Designing a minibinder against a thiamine phosphate synthase/TenI domain protein

The target is a thiamine phosphate synthase/TenI domain-containing protein from Candidatus Pelagibacterales.

Target sequence: MGVIYRNYNTKKRENELVKIAKACKKNRNQLFVSNDVKLAIKVKAEGIYIPSFNKTKGFANLEKKNIKILGSAHNQKEIQKKISQNCTAIFLSPIFYIEKSNKFLGVHKFNYLAYSNNTNIFALGGITESNMHKLKLLNIKGFGGIRMFKKKPAFKRPVFIKNNFF

Starting binder sequence: SFAERVREFAYYLGELEREMEELHRAIPNYEDPGFAEKIYAVTQILVRQKRERLPEARRELAELRRRNQ

Co-folded model of the target and the binder:
């Protein structure tokens, strides 16, 4: 399982990340830090995660340092940008309806985009218990979502699971 | 259970096939029928690949049932 840390806006960000990094090591989860290469190295994360709006060109040398790069994309143009940034996996979203967007890809358009690009595609966005079965229909390496913690609902964390469906 | 997963796979493959047939009948009426045609072609490839997996899954299920005798 992979965990993506995306919280950018608190003074406690580094201390929170250190705690999350320790938990990930204990649980043998991979950790990815959004946007911040120095912080990812400091906490010995597996890599970084670059959202669709991050168009920075300076990621090319991270592969030589065993730092993996994950990306986020919503369409063909953004997929190609993440490929050019040396992302080894791309979270294509939204596969299903989400409140923040009037549009979603759906199975057929998602599969067209996933099949048309030579990269590892993960499904993200609007995945629920009621539609999770449709993931078997996707051309994906895995999927992502938000993990809720029972006692602390404010600790929502993006997670992803590698897919071994048939 | 493995049996449940095989049934779910067969069910959702059938759903994808029905959706693919609906897409095909609708292609002439799309605003961009060229794009709709490309989506249909890719879906057709993926359906064929997944359909080829179903006999393998059913054979594996039958083998598991024999071992429980």
């Amino acid at each position: 399982m992979g965990v993506i840390y995306r919280n950018y806006n608190t003074k406690k960000r580094e201390n929170e990340l250190v705690k999350i990094a320790k938990a990930c090591k204990k649980n043998r989860n991979q950790l990815f830090v959004s946007n911040d290469v120095k912080l990812a190295i400091k906490v010995k994360a597996e890599g970084i995660y670059i959202p669709s709006f991050n168009k920075t060109k300076g990621f090319a040398n991270l592969e030589k340092k065993n730092i993996k790069i994950l990306g986020s994309a919503h369409n063909q143009k953004e997929i190609q940008k993440k490929i050019s940034q040396n992302c080894t996996a791309i979270f294509l979203s939204p596969i299903f309806y989400i409140e923040k967007s009037n549009k979603f890809l759906g199975v057929h358009k998602f599969n067209y985009l996933a099949y048309s690009n030579n990269t590892n595609i993960f499904a993200l966005g609007g995945i629920t218990e009621s539609n999770m079965h449709k993931l078997k229909l996707l051309n994906i390496k895995g999927f992502g979502g938000i993990r809720m913690f029972k006692k602390k609902p404010a600790f929502k964390r993006p997670v992803f699971i590698k897919n071994n469906f048939f | 259970s493995f049996a449940e997963r095989v049934r779910e796979f067969a069910y959702y493959l059938g759903e994808l096939e029905r959706e693919m047939e609906e897409l095909h009948r609708a292609i002439p009426n799309y605003e961009d029928p060229g794009f709709a045609e490309k989506i249909y072609a890719v879906t057709q490839i993926l359906v064929r690949q997944k359909r080829e997996r179903l006999p393998e899954a059913r054979r594996e299920l039958a083998e598991l049932r024999r071992r429980n005798q």

All structures and binding outcomes here are computed predictions, not measurements.

1. Problem: The starting binder is the first baseline. Its Tyr12, in helix 1, packs against target His133 and Leu137, and its Leu46, in helix 2, against target Asn111 and Tyr115. What do Y12L and L46T do? Solution: Predicted affinity increases greatly, and the variant becomes the baseline. Leu12 keeps both contacts and adds target Lys136 and Phe165, while Thr46 hydrogen-bonds to Asn111. Binder Glu8 and Phe9 also reach Phe165. A small hydroxyl side chain plausibly suits the asparagine amide, though this round cannot separate the mutations.

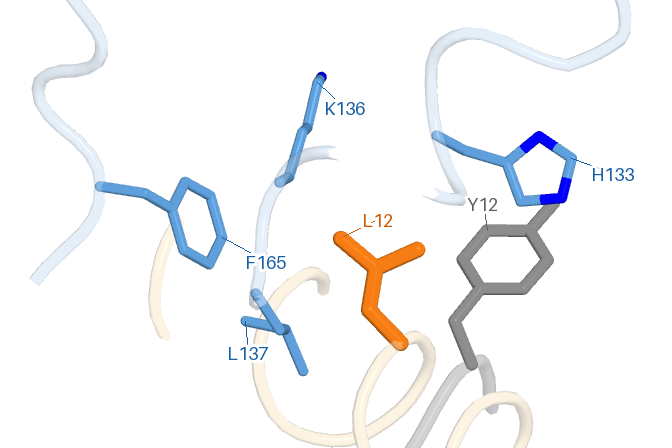
Y12L, with the old side chain in gray, the new in orange, and target His133, Lys136, Leu137 and Phe165 in blue. These views use one predicted model apiece and draw its polar contacts as dashes; some don't hold up in repeat predictions, and the text doesn't count them.

2. Problem: In binder helix 2, Lys50 lies against target Leu137 and Ala57 against target Phe166. How do K50R and A57L fare? Solution: The pair ranks higher and is carried into the baseline. Arg50 keeps the packing and adds a hydrogen bond to the Leu137 backbone, whereas Leu57 has no stable target contact. The gain therefore probably comes from arginine, a good donor to backbone carbonyls.

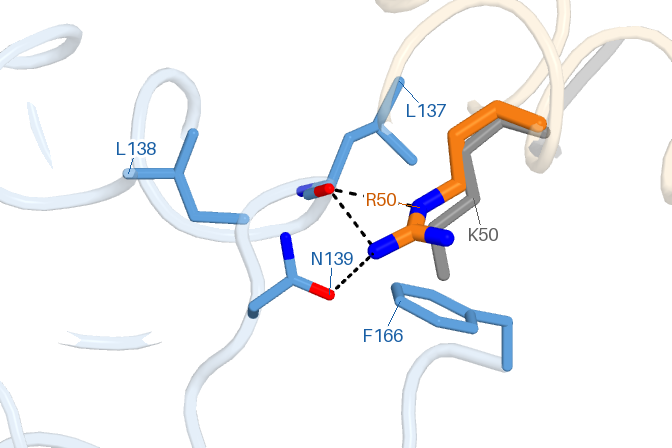
K50R beside target Leu137, Leu138, Asn139 and Phe166.

3. Problem: Binder Phe35 and Ile39, in helix 2, both touch target Tyr112, and Ile39 also meets target His108 and Lys109. What follows from F35V and I39E? Solution: The change is predicted to be neutral, so the baseline stays. Glu39 keeps the packing and forms a salt bridge with Lys109, while Val35 leaves Tyr112 and only grazes Lys109. The gain and loss may cancel.

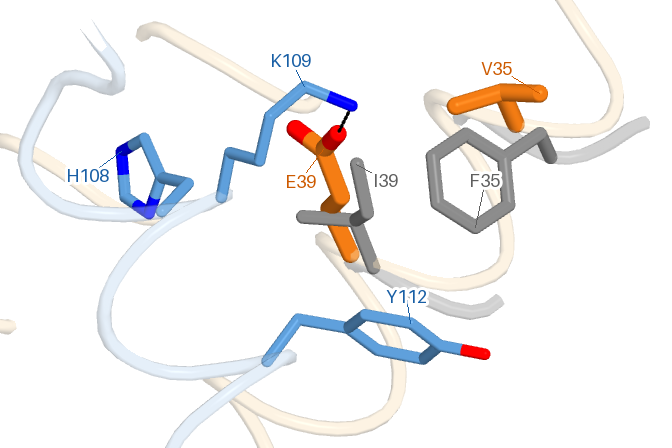
I39E and F35V with target His108, Lys109 and Tyr112.

4. Problem: What if the same two binder residues around target Tyr112 receive F35L and I39M instead? Solution: The variant ranks about level with the baseline and is not kept. Both new side chains preserve the old contacts, suggesting that this patch accepts more than one hydrophobic shape.

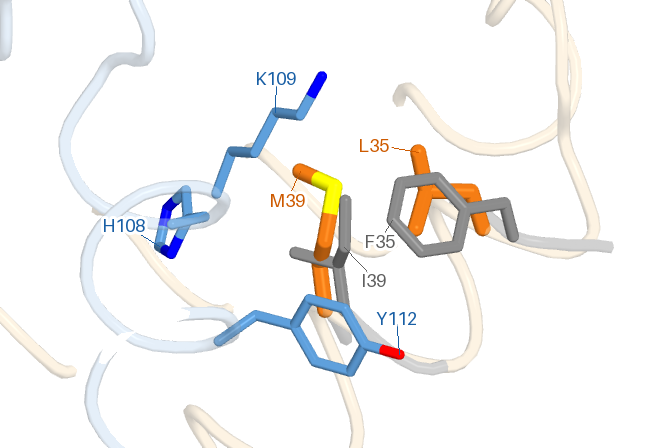
I39M and F35L with target His108, Lys109 and Tyr112.

5. Problem: Binder Leu12 contacts target His133, Lys136, Leu137 and Phe165, and binder Thr46 now hydrogen-bonds to target Asn111 and Asn139. What happens on reverting both, with L12Y and T46L? Solution: The variant is far inferior by the score and is dropped. It has no reliable modelled placement, so its contacts are unknown, but the result agrees with round 1.

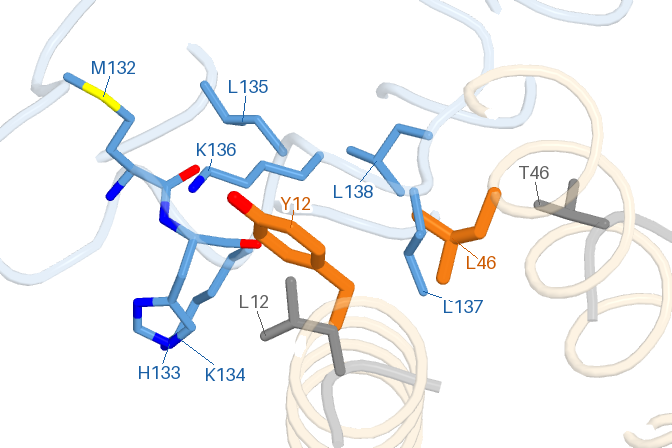
L12Y and T46L laid onto the baseline pose, with target residues Met132 through Leu138.

6. Problem: Binder Arg5, in helix 1, hydrogen-bonds to the backbone of target Asn164, and binder Val42, in helix 2, rests on target Tyr112 and Tyr115. What is the effect of R5W and V42H? Solution: Predicted affinity decreases sharply, and the baseline stands. Trp5 trades the hydrogen bond for packing on target Phe165, which binder Glu8 and Phe9 no longer touch; Phe9 also loses target Phe166. His42 still meets both tyrosines. Tryptophan may displace its neighbors, although the more polar histidine could also be costly.

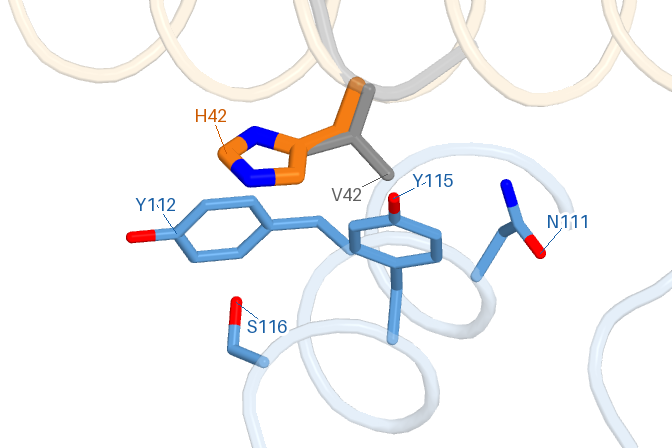
V42H among target Asn111, Tyr112, Tyr115 and Ser116.

7. Problem: Binder Leu13, in helix 1, only brushes target Leu137, which binder Arg50 both packs against and hydrogen-bonds to. How do L13M and R50P rank? Solution: They rank far lower and are discarded, with no dependable bound arrangement predicted. Proline is the likelier cause, since it cannot donate that hydrogen bond and tends to break helices.

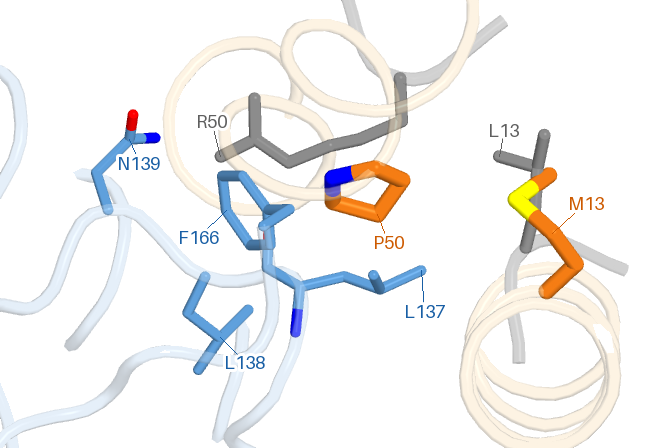
R50P and L13M superimposed on the baseline pose, near target Leu137, Leu138, Asn139 and Phe166.

8. Problem: At those same binder positions beside target Leu137, what do L13E and R50H do? Solution: They are predicted to be strongly deleterious and are not adopted. The binder's placement is again uncertain. Histidine may be too short to reach the target backbone, and glutamate may put a charge where a hydrophobic side chain fits better.

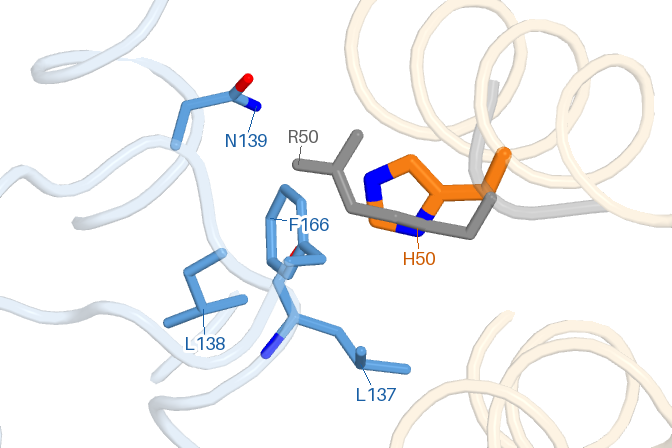
R50H laid onto the baseline pose, near target Leu137, Leu138, Asn139 and Phe166.

9. Problem: Binder Arg5 bonds to the backbone of target Asn164, while binder Ile39 sits against target His108, Lys109 and Tyr112. What comes of R5Y and I39L? Solution: Predicted affinity decreases greatly, leaving the baseline unchanged. No trustworthy complex emerges. Because position 39 accepts glutamate and methionine in rounds 3 and 4, losing Arg5 is the more plausible cause.

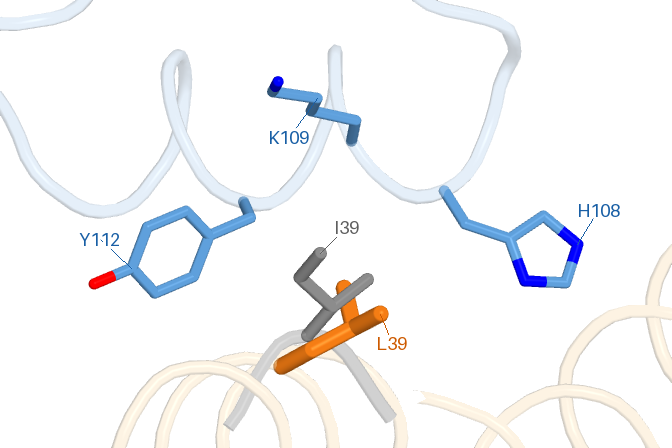
I39L beside target His108, Lys109 and Tyr112.

10. Problem: In binder helix 1, Leu12 touches target His133, Lys136, Leu137 and Phe165, and Leu23 touches target His108. Where do L12Y and L23Y place the design? Solution: It ranks about the same and is not carried forward. Tyr23 keeps His108, and Tyr12 keeps all but Lys136. Binder Glu8 loses its salt bridge to Lys136, while binder Glu19 gains one to target Lys134. Tolerance of Tyr12 here points to position 46 as the main influence in rounds 1 and 5.

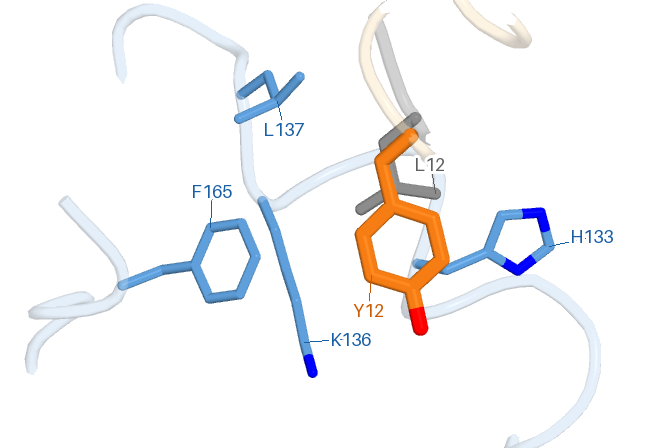
L12Y with target His133, Lys136, Leu137 and Phe165.

11. Problem: In binder helix 2, Phe35 leans on target Tyr112 and Thr43 hydrogen-bonds to target His108. How do F35M and T43K compare with the baseline? Solution: They are far inferior by the score and are set aside, with no convincing docked structure. Since position 35 tolerates other replacements, the long, charged Lys43 is suspect: it may lose the hydrogen bond and crowd the site.

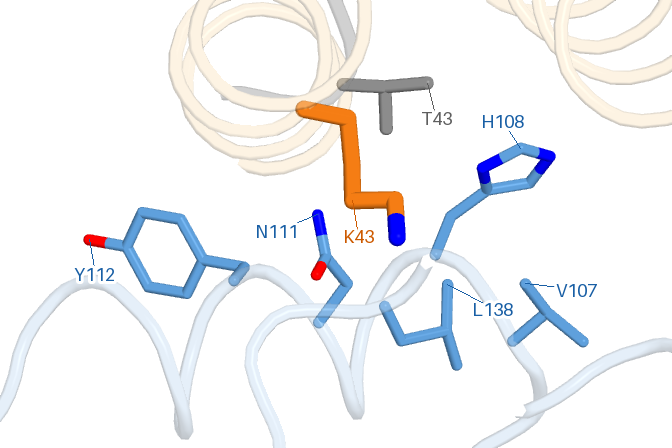
T43K overlaid on the baseline pose, with target Val107, His108, Asn111, Tyr112 and Leu138.

12. Problem: Binder Ala26, in helix 1, has no consistent target contact, and binder Thr46 bonds to target Asn111 and Asn139. What results from A26E and T46L? Solution: The variant ranks much lower and is rejected. Glu26 also makes no lasting contact, while Leu46 packs against target Asn111 and Tyr115 without either hydrogen bond. Packing apparently cannot replace those bonds, though an indirect effect of Glu26 remains possible.

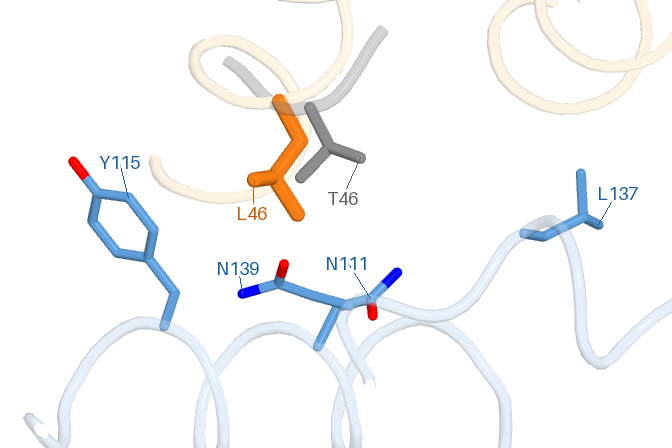
T46L among target Asn111, Tyr115, Leu137 and Asn139.

13. Problem: Binder Phe9, in helix 1, nestles against target Leu137, Phe165 and Phe166, and binder Phe35 against target Tyr112. What do F9W and F35V change? Solution: Predicted affinity is essentially unchanged, and the baseline is retained. Trp9 holds Leu137 and Phe165 but not Phe166. Val35 loses Tyr112, which binder Lys38 now touches. The ring at position 35 seems dispensable, and a larger ring seems to fit at position 9.

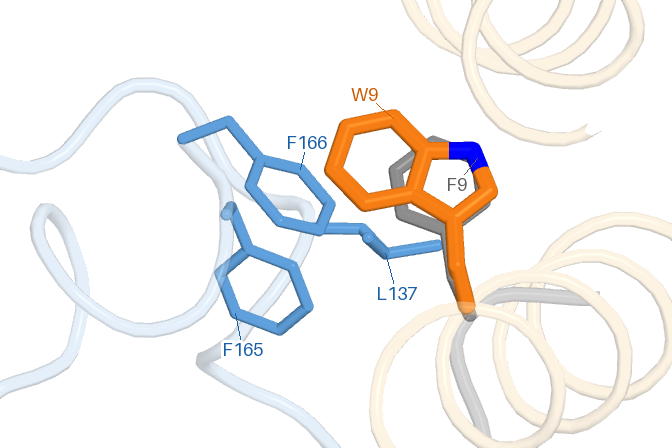
F9W against target Leu137, Phe165 and Phe166.

14. Problem: Binder Arg5 and Arg50 hydrogen-bond to the target backbone at Asn164 and Leu137, respectively. What is predicted for R5I and R50L? Solution: The pair is predicted to be highly deleterious and is not kept. The binder cannot be placed with confidence. Neither new side chain can donate a hydrogen bond, which may explain the loss, but their separate shares are unknown.

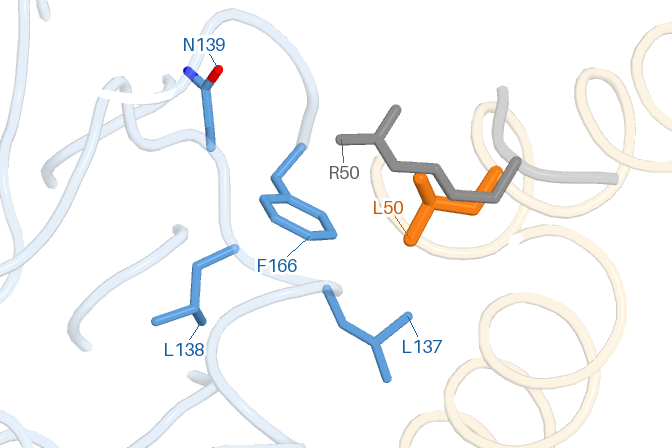
R50L superimposed on the baseline pose, near target Leu137, Leu138, Asn139 and Phe166.

15. Problem: In binder helix 1, Leu12 meets target His133, Lys136, Leu137 and Phe165, and Glu19 makes a backbone hydrogen bond to target His108. How do L12R and E19D fare? Solution: They are predicted to be neutral, and the baseline holds. Arg12 still packs against His133 and Leu137, perhaps through its aliphatic stem. Asp19 keeps the backbone bond, which should depend little on side-chain length.

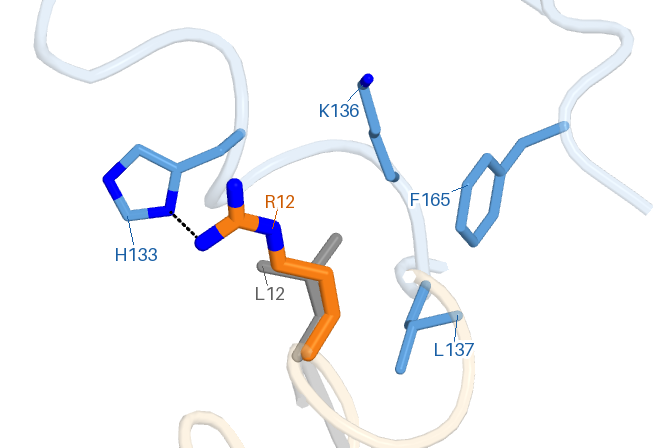
L12R with target His133, Lys136, Leu137 and Phe165.

16. Problem: Binder Ile39 contacts target His108, Lys109 and Tyr112, and binder Thr46 bridges target Asn111 and Asn139. What happens with I39M and T46L? Solution: The variant ranks far lower and is dropped, leaving no reliable contacts to inspect. Met39 is tolerated in round 4, whereas Leu46 accompanies large losses in rounds 5 and 12, so removing threonine is the probable cause.

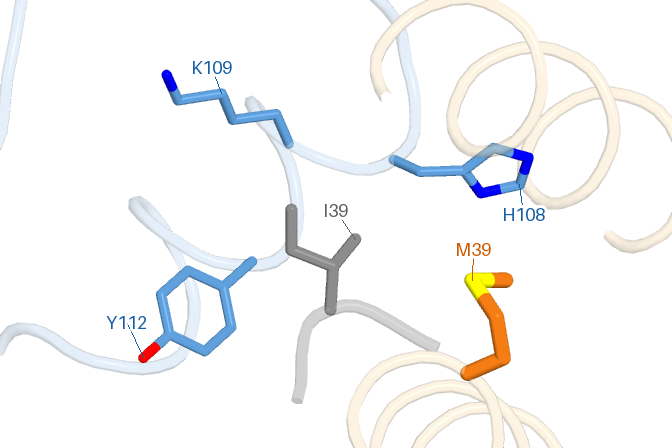
I39M laid onto the baseline pose, with target His108, Lys109 and Tyr112.

The best design overall is the round 2 variant, which carries Y12L, L46T, K50R and A57L. It ranks far above the start and has a confidently predicted interface.

Final binder sequence: SFAERVREFAYLLGELEREMEELHRAIPNYEDPGFAEKIYAVTQITVRQRRERLPELRRELAELRRRNQ

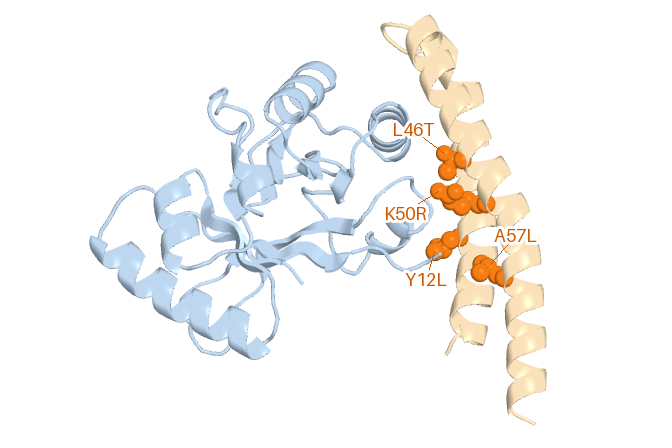
The final complex, with the target in pale blue, the binder in pale orange, and side chains that differ from the start as orange spheres.

Against this target, the predictions favor well-placed hydrogen bonds amid hydrophobic packing, although paired mutations make each position's role an inference. The strongest case is for threonine at binder position 46, between target Asn111 and Asn139. Also favored are binder Arg5 and Arg50, reaching the target's loop backbone at Asn164 and Leu137, and, on thinner evidence, binder Thr43 beside target His108.

For packing, the favored design sets an aromatic residue at binder position 9 against target Leu137 and Phe165, with binder Glu8 pairing with target Lys136 nearby. Binder Ile39, Val42 and Ile45 cover target Tyr112 and Tyr115. Binder positions 12, 19, 23, 35 and 39 appear more permissive, each accepting alternatives without clear predicted gain.

The predictions argue against leucine at binder position 46, aromatic or aliphatic replacements for Arg5, and proline, histidine or leucine at position 50. They also suggest caution with larger polar or charged side chains at positions 42 and 43.